# Mutating a nanobody against an NADPH-dependent FMN reductase

The target was an NADPH-dependent FMN reductase from Gammaproteobacteria, possibly one domain of a larger protein.

Target sequence: MKKANVVCISGSLRSHSNSQAILNSVIELLPANTSAWQLSIGDYPLYNVDEEQALVPHSVQNDRDRISASDAVIIVTAEYNHGIPGALKNALDWYSRPVHQSCMKDKPVFFITQSSGALGGVRAQHHLRENLASMLCILPPLAEIAVTHVETKISNSRLVDSASLSFISHQLNEFLLITQQVMHV

Starting nanobody: QVQLVESGGGLVQAGGSLRLSCAASGRTSSIRVSGWFRQAPGKEREFVAVVLLSDDSTDYAHSVKGRFTISRDNAKNTVYLQMNSLKPEDTAVYYCAVRIMEGNYVSPYYWGQGTQVTVSS

Here is the predicted structure of the unmutated complex.
């Protein structure tokens, strides 16, 4: 596999979140030639078209630039109130501009949802897919990854469930392979 | 920024043992993952073993599990690969590798120069 650079986002702001734990394991599963950059989305101001037209916050612009330069984006998120967390939605609002010319346009995106319950955040999956599609992201036809009963699968800030890790590893490798084929055409 | 030097390779008969060493120098405090890979002639480099600095957890390729043990000595910034019950198919150049973490950045693996292991039948 050729050298790649991915940008990683946890959708949860709380310290020691389950989303960050899964993301830590995903980063450790990356191919040997792949680097990662983890974004911190919690300090973005709420999206405001007046600020976007005047002067985009420095933290937002830097992260847009990192996304633009990356080969792919990886997102791990919880489900809050039947959707994606507000902080993640706010970050995506910032990344979605300018319309049809954003840092997310044509960007391959790999995403995982998680929950403590039996559904693993499937509602957040639907909402996230809709947001990403509207920003013209590349969403390869891969199996959905929803980590159920997540607290039983995490130890030492890592996903430790062998079945989940094996499935995620397989899907991640397929995603990165597709990503490299797209970038070389 | 990080330099890796492997040692301990050589010629050994099947069923024998070797211990590989990898000394790290430079920005060793940024190392978060240490591991071993190997490359046989005409083949791609393959994963062998890894140890995570954070909790000393380890993982192994299926082909070496139960025969190889990765360990580390923090005082010497050195990682080891104990290779027991060696087989001819273990013949390869063995590479030490590390990932570093600086702030939000996680690097690709940095590589050592490699050390040759040859297992004769």
């Amino acid at each position: 596999m050729k050298k790649a650079n991915v940008v990683c986002i946890s959708g949860s702001l709380r310290s020691h979140s389950n989303s960050q734990a899964i993301l830590n394991s995903v980063i450790e599963l990356l191919p040997a030639n792949t680097s990662a950059w983890q974004l911190s989305i919690g300090d973005y101001p709420l999206y405001n078209v007046d600020e976007e037209q005047a002067l985009v916050p420095h933290s937002v612009q830097n992260d847009r630039d990192r996304i633009s330069a990356s080969d792919a984006v990886i997102i791990v998120t919880a489900e809050y109130n039947h959707g994606i967390p507000g902080a993640l939605k706010n970050a995506l609002d910032w990344y979605s501009r300018p319309v049809h010319q954003s840092c997310m346009k044509d960007k391959p995106v790999f995403f995982i949802t998680q929950s403590s319950g039996a559904l693993g955040g499937v509602r957040a999956q639907h909402h996230l897919r809709e947001n990403l599609a509207s920003m013209l992201c590349i969403l390869p036809p891969l199996a959905e990854i929803a980590v159920t009963h997540v607290e039983t699968k995490i130890s030492n800030s890592r996903l430790v469930d062998s079945a989940s890790l094996s499935f995620i590893s397989h899907q991640l490798n397929e995603f990165l392979l597709i990503t490299q084929q797209v970038m070389h055409v | 920024q990080v330099q890796l030097v492997e040692s301990g390779g050589g010629l050994v008969q099947a069923g024998g043992s070797l211990r590989l060493s990898c000394a790290a120098s430079g920005r060793t405090s940024s190392i978060r993952v240490s591991g071993w890979f190997r490359q046989a002639p005409g083949k791609e480099r393959e994963f062998v073993a890894v140890v995570l600095l954070s909790d000393d957890s380890t993982d192994y390729a299926h082909s070496v599990k139960g025969r190889f043990t990765i360990s580390r000595d923090n005082a010497k910034n050195t990682v080891y690969l104990q290779m027991n019950s060696l087989k001819p198919e273990d013949t390869a150049v063995y590479y030490c590798a590390v990932r570093i973490m600086e702030g939000n950045y996680v690097s690709p693996y940095y590589w050592g120069q490699g050390t040759q292991v040859t297992v004769s039948s």

Numbering runs sequentially along each chain, with no antibody scheme. The site comprised target I27 and E28 in a helix, the loop from L30 to N33, the strand from T34 to Q38, and a separate loop carrying R158. The nanobody's CDR3 lay along the strand, and its CDR2 sat by the helix.

All structures and binding changes here were predicted by a computer model, not measured. Each mutant was compared with the template, meaning the best design up to that point.

## The strand and the flanking loops

The first mutant was Y105L/P108Y. Binder Y105 had packed against target S35 and W37, and P108 against target N33, T34 and S35. The mutant ranked far lower, with no reliable binding pose. Losing an aromatic ring or crowding the proline's place could each have been responsible.

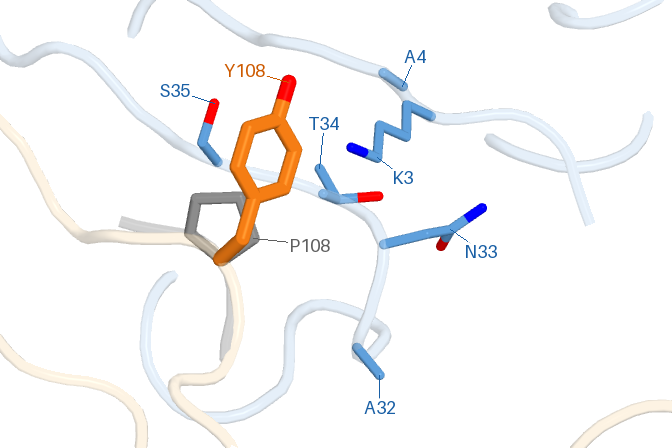
P108Y near target N33, T34 and S35, with the old side chain gray, the new one orange and target residues blue. Dashes in these pictures mark polar contacts in a single prediction; a bond that most other predictions lack is treated as absent in the text.

R32L replaced a CDR1 arginine that had no consistent contact with the target. Computed binding went up, and this mutant became the template. The leucine made no consistent contact either, so the contacts did not explain the gain.

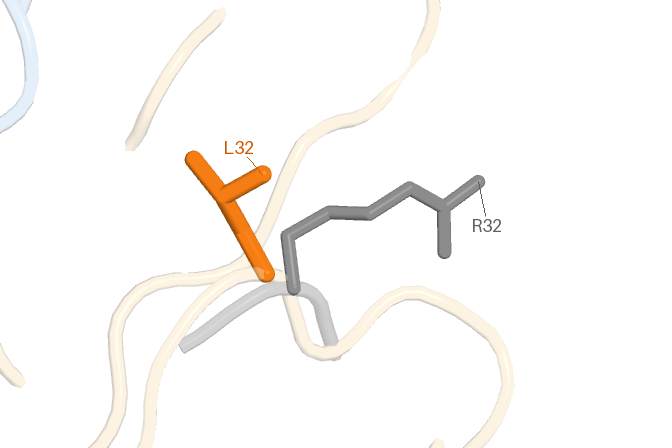
R32L, with no target residue close enough to draw.

In CDR2, D55N/S57F changed an aspartate that formed a salt bridge with target R158 and a serine that grazed the same arginine. The pair scored below the template. N55 hydrogen-bonded to the backbone of target L159, F57 packed on target L29 and L165, and neighboring binder residues reached target E28. These gains apparently did not repay the loss of the salt bridge, L52's packing on target R158, and a hydrogen bond from N104 to target Q38.

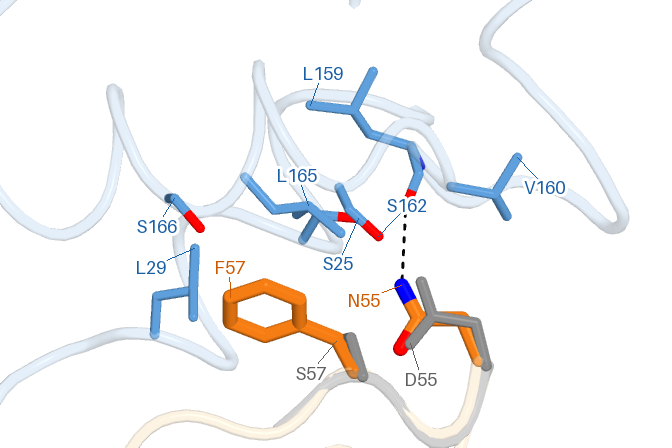
D55N/S57F near target L29, L159 and L165, with the old binder laid onto the new pose.

V33L lengthened a CDR1 side chain that had no regular partner on the target. Computed binding stayed about level, and the template was unchanged. L33 reached target E28, but the added packing brought no evident benefit here.

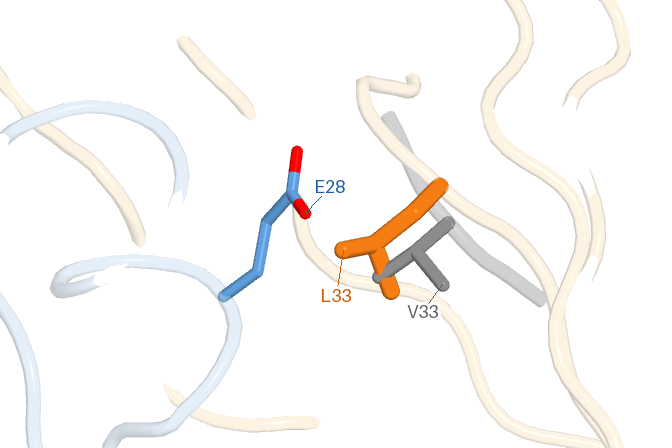
V33L beside target E28.

V106H altered a CDR3 valine that packed on target I27 and shared a backbone hydrogen bond with target A36. It ranked far lower, and no dependable pose emerged. A larger, polar ring probably fitted poorly between the paired backbones and the isoleucine.

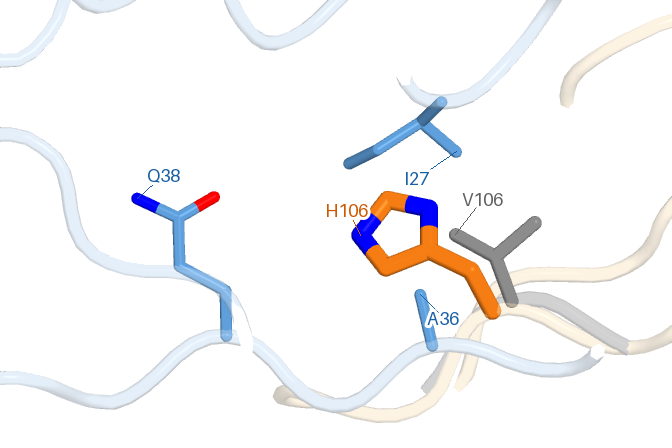
V106H with target I27, A36 and Q38.

## The helix and the CDR3 strand pairing

Next came L52R/M101Q. Binder L52 had rested against target E28 and R158, while M101 only brushed target Q38. The mutant scored above the template and replaced it. R52 kept both packing contacts and added a salt bridge to target E28, despite lying near the like charge of R158. Q101 still only brushed the target, making the salt bridge the likelier cause, though this pair alone could not establish that.

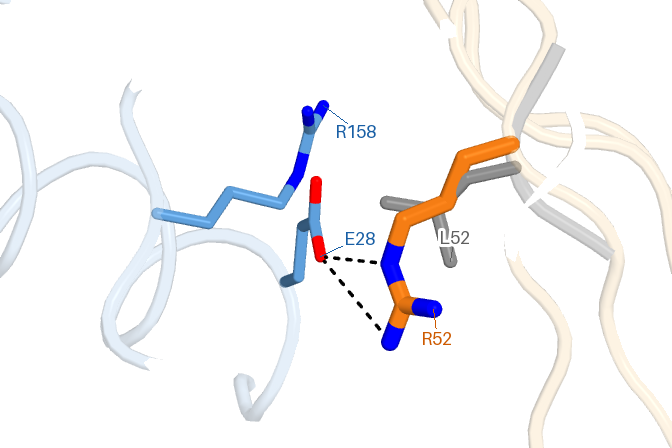
L52R with target E28 and R158.

S107N enlarged a serine that made only glancing contact with target T34 and S35. Computed binding fell sharply. The asparagine touched them just as lightly, but binder N104 lost its packing on target Q38 and a hydrogen bond to that residue's backbone. Position 107 may therefore help set the shape of CDR3.

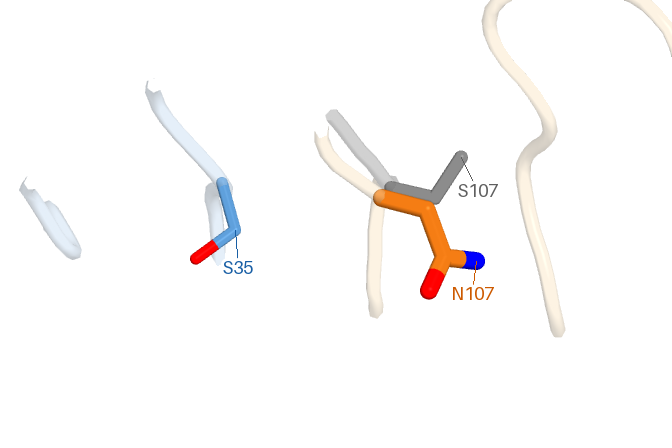
S107N beside target S35.

V106A shortened the valine that lay against target I27 and paired with A36. This mutant ranked lower. The backbone bond survived, but the I27 contact disappeared, and packing was lost at binder N104 and P108, with some gained at L32, V33 and R99. Together with the histidine result, this suggested a need for a medium-sized nonpolar side chain.

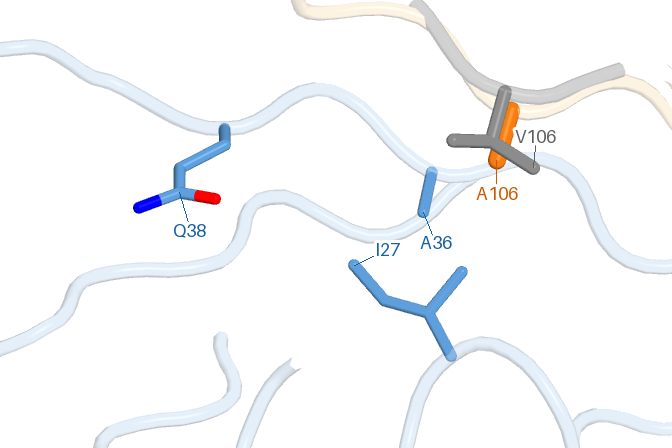
V106A with target I27, A36 and Q38.

N104P/P108L changed two CDR3 residues. N104 had packed on target W37 and Q38 and bonded to the Q38 backbone through both its main chain and its side chain, while P108 had covered target N33 to S35. The mutant scored far below the template. The pose shifted, and neither new residue held a lasting contact. Proline has no backbone NH to donate, so it may have disrupted strand pairing, although P108L could also have contributed.

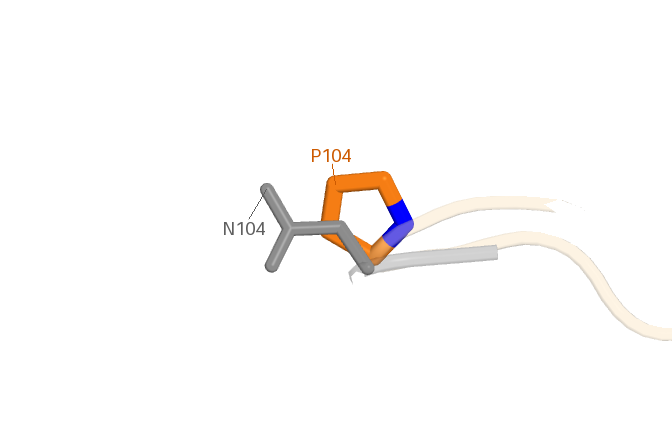
N104P, with the old binder laid onto the new pose and no target residue close enough to draw.

S54K/S107R put positive charges in place of two serines, the first skimming target R158 and the second target T34 and S35. Computed binding dropped steeply. K54 packed on target R158, R107 stayed peripheral, and binder N104 again lost a hydrogen bond to target Q38. The resemblance to S107N pointed toward position 107, but lysine beside arginine may have added repulsion.

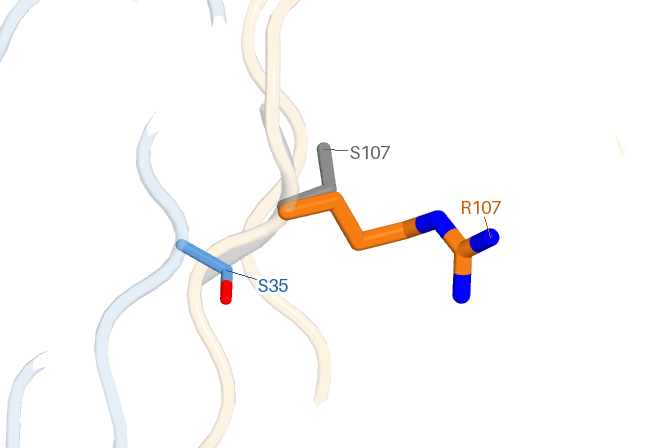
S107R beside target S35.

N104H replaced the asparagine that packed on target W37 and Q38 and bonded to the Q38 backbone. It ranked about level with the template and was not carried forward. Histidine preserved all those interactions, probably because its ring nitrogens can stand in for the amide.

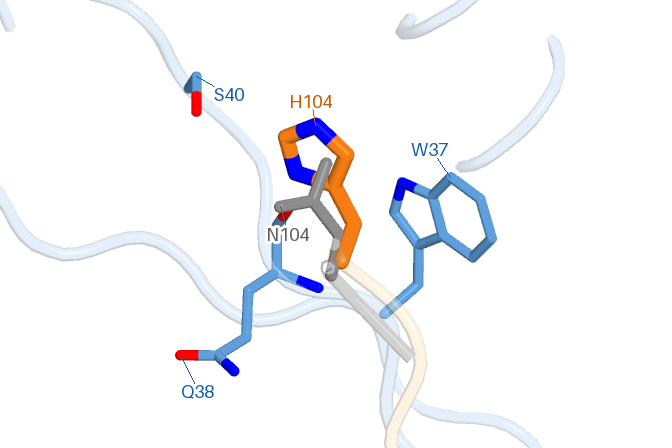
N104H with target W37, Q38 and S40.

Y105K/S107N exchanged the tyrosine lying on target S35 and W37, along with the serine at the edge of target T34 and S35. The result scored far below the template. K105 retained only the W37 contact, and binder N104 lost packing and a hydrogen bond at target Q38. Since S107N alone had caused a large drop, the lysine's cost could not be judged.

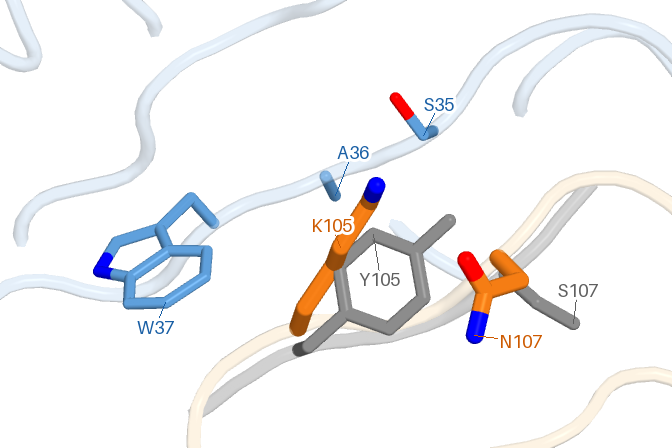
Y105K/S107N along target S35, A36 and W37.

## The target loop and its neighbors

R99L/N104I made two polar residues hydrophobic. Binder R99 had hydrogen-bonded to the backbones of target L30, P31 and T34, and N104 had engaged target W37 and Q38. The mutant ranked far lower and had no trustworthy pose. Neither new side chain could form hydrogen bonds, a plausible cause at either position.

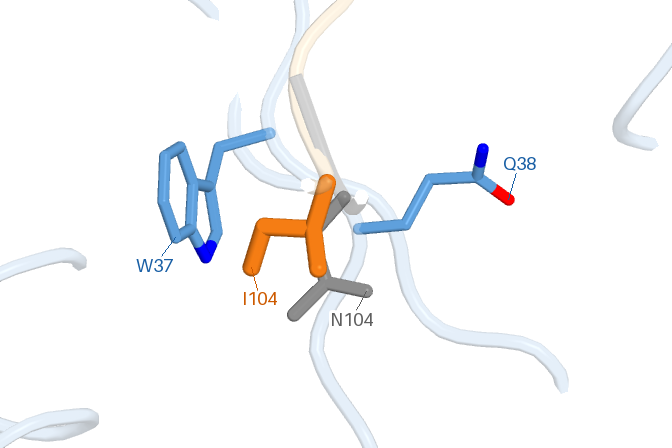
N104I near target W37 and Q38, with the mutant laid onto the earlier design's pose.

V33L/S34A changed adjacent CDR1 residues, neither in stable contact with the target. Computed binding rose, making this the new template. L33 packed on target E28, while A34 made no consistent contact. V33L alone had been neutral on an earlier template, so the gain could have come from A34, from the pair, or from the background that now included R52.

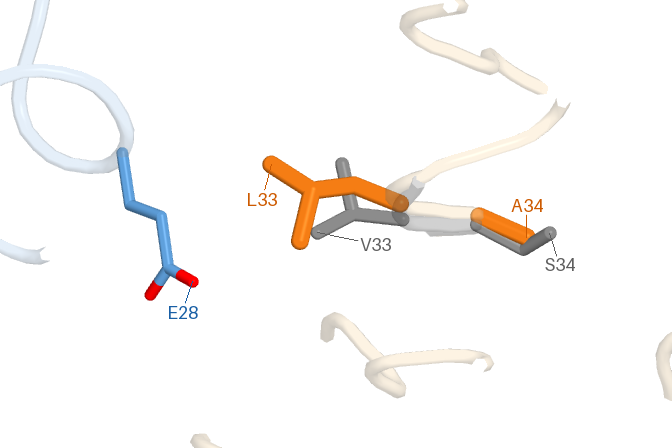
V33L/S34A near target E28.

N104T/Y109M altered the asparagine at target W37 and Q38 and a tyrosine that packed on target A32 and paired with its backbone. The mutant scored below the template. M109 kept both interactions, but T104 kept only its main-chain bond, and binder P108 slipped off target T34. Threonine's shorter reach was a likely cause, though it was not tested alone.

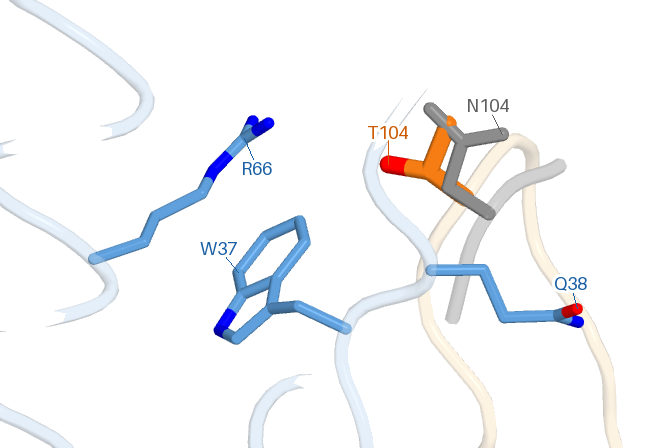
N104T with target W37, Q38 and R66.

R99M/P108A replaced the arginine bonded to the backbones of target L30, P31 and T34, and the proline lying on target N33 to S35. Computed binding went down heavily. M99 merely grazed target I27, and A108 kept N33 and T34 but lost S35. The missing hydrogen bonds probably mattered, with a possible added cost from losing the rigid proline.

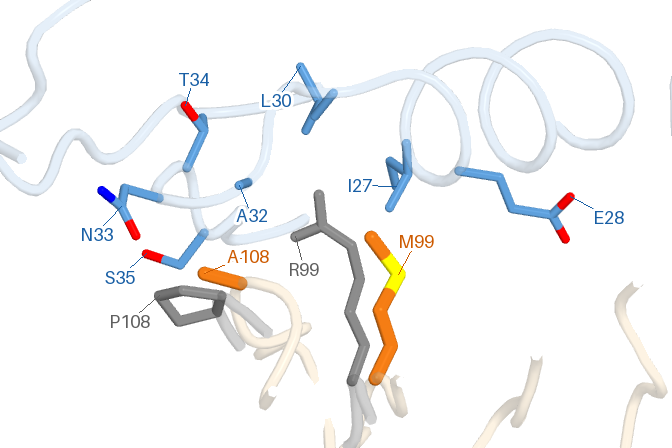
R99M/P108A with target I27, L30 and A32 to S35.

R99Y changed that backbone-binding arginine on its own. It ranked far lower, leaving the pose uncertain. Arginine can donate hydrogen bonds to several carbonyls at once, which tyrosine, like leucine and methionine, cannot. That difference fitted every mutant tried at this position.

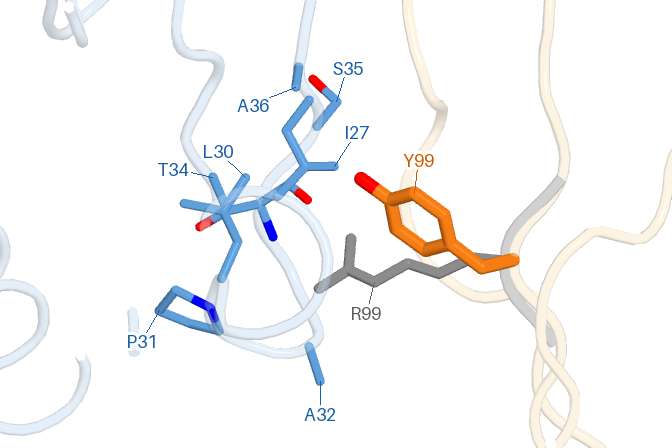
R99Y near target L30, P31 and T34, with the mutant laid onto the earlier design's pose.

R52I replaced the arginine that packed on target E28 and R158 and formed a salt bridge with E28. Computed binding declined. Isoleucine kept the packing but lost both the bridge and the like-charge encounter with R158. This suggested that the attraction outweighed the repulsion, and supported R52 as a source of the earlier gain.

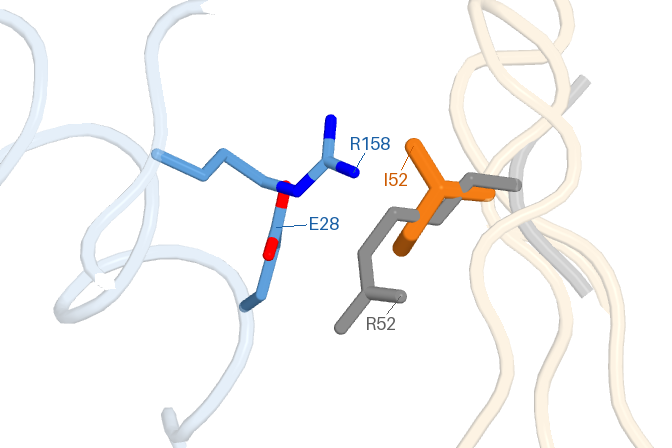
R52I with target E28 and R158.

## What the target wants

The best design carried R32L/V33L/S34A/L52R/M101Q. It ranked far higher than the starting nanobody, with a confidently predicted interface.

Final nanobody: QVQLVESGGGLVQAGGSLRLSCAASGRTSSILLAGWFRQAPGKEREFVAVVRLSDDSTDYAHSVKGRFTISRDNAKNTVYLQMNSLKPEDTAVYYCAVRIQEGNYVSPYYWGQGTQVTVSS

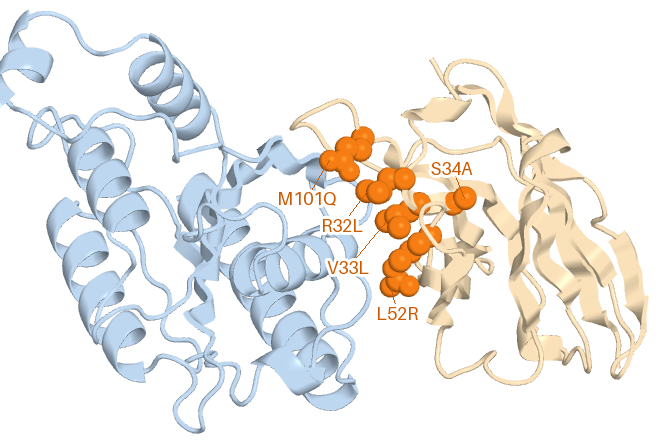
The final complex, with the target pale blue, the binder pale orange and the side chains that differ from the start as orange spheres.

The predictions favored a CDR3 that paired with the target's backbone at A32, A36 and Q38. Along it, they favored arginine at 99 to grip the target loop, asparagine or histidine at 104, valine at 106 against target I27, and a small serine at 107. Y105 and P108 packed along the strand and seemed worth keeping, though neither was mutated alone. Y109 and framework W111 covered target A32.

Beside this core, the predictions favored complementary charges: binder R52 with target E28, and binder D55 with target R158, which S57 also hydrogen-bonded. L32, L33 and A34 in CDR1 accompanied gains that the contacts largely left unexplained. The changes to avoid, by these predictions, were replacing R99, enlarging position 107, shrinking V106 or giving it a polar ring, and trading salt bridges for hydrophobic packing.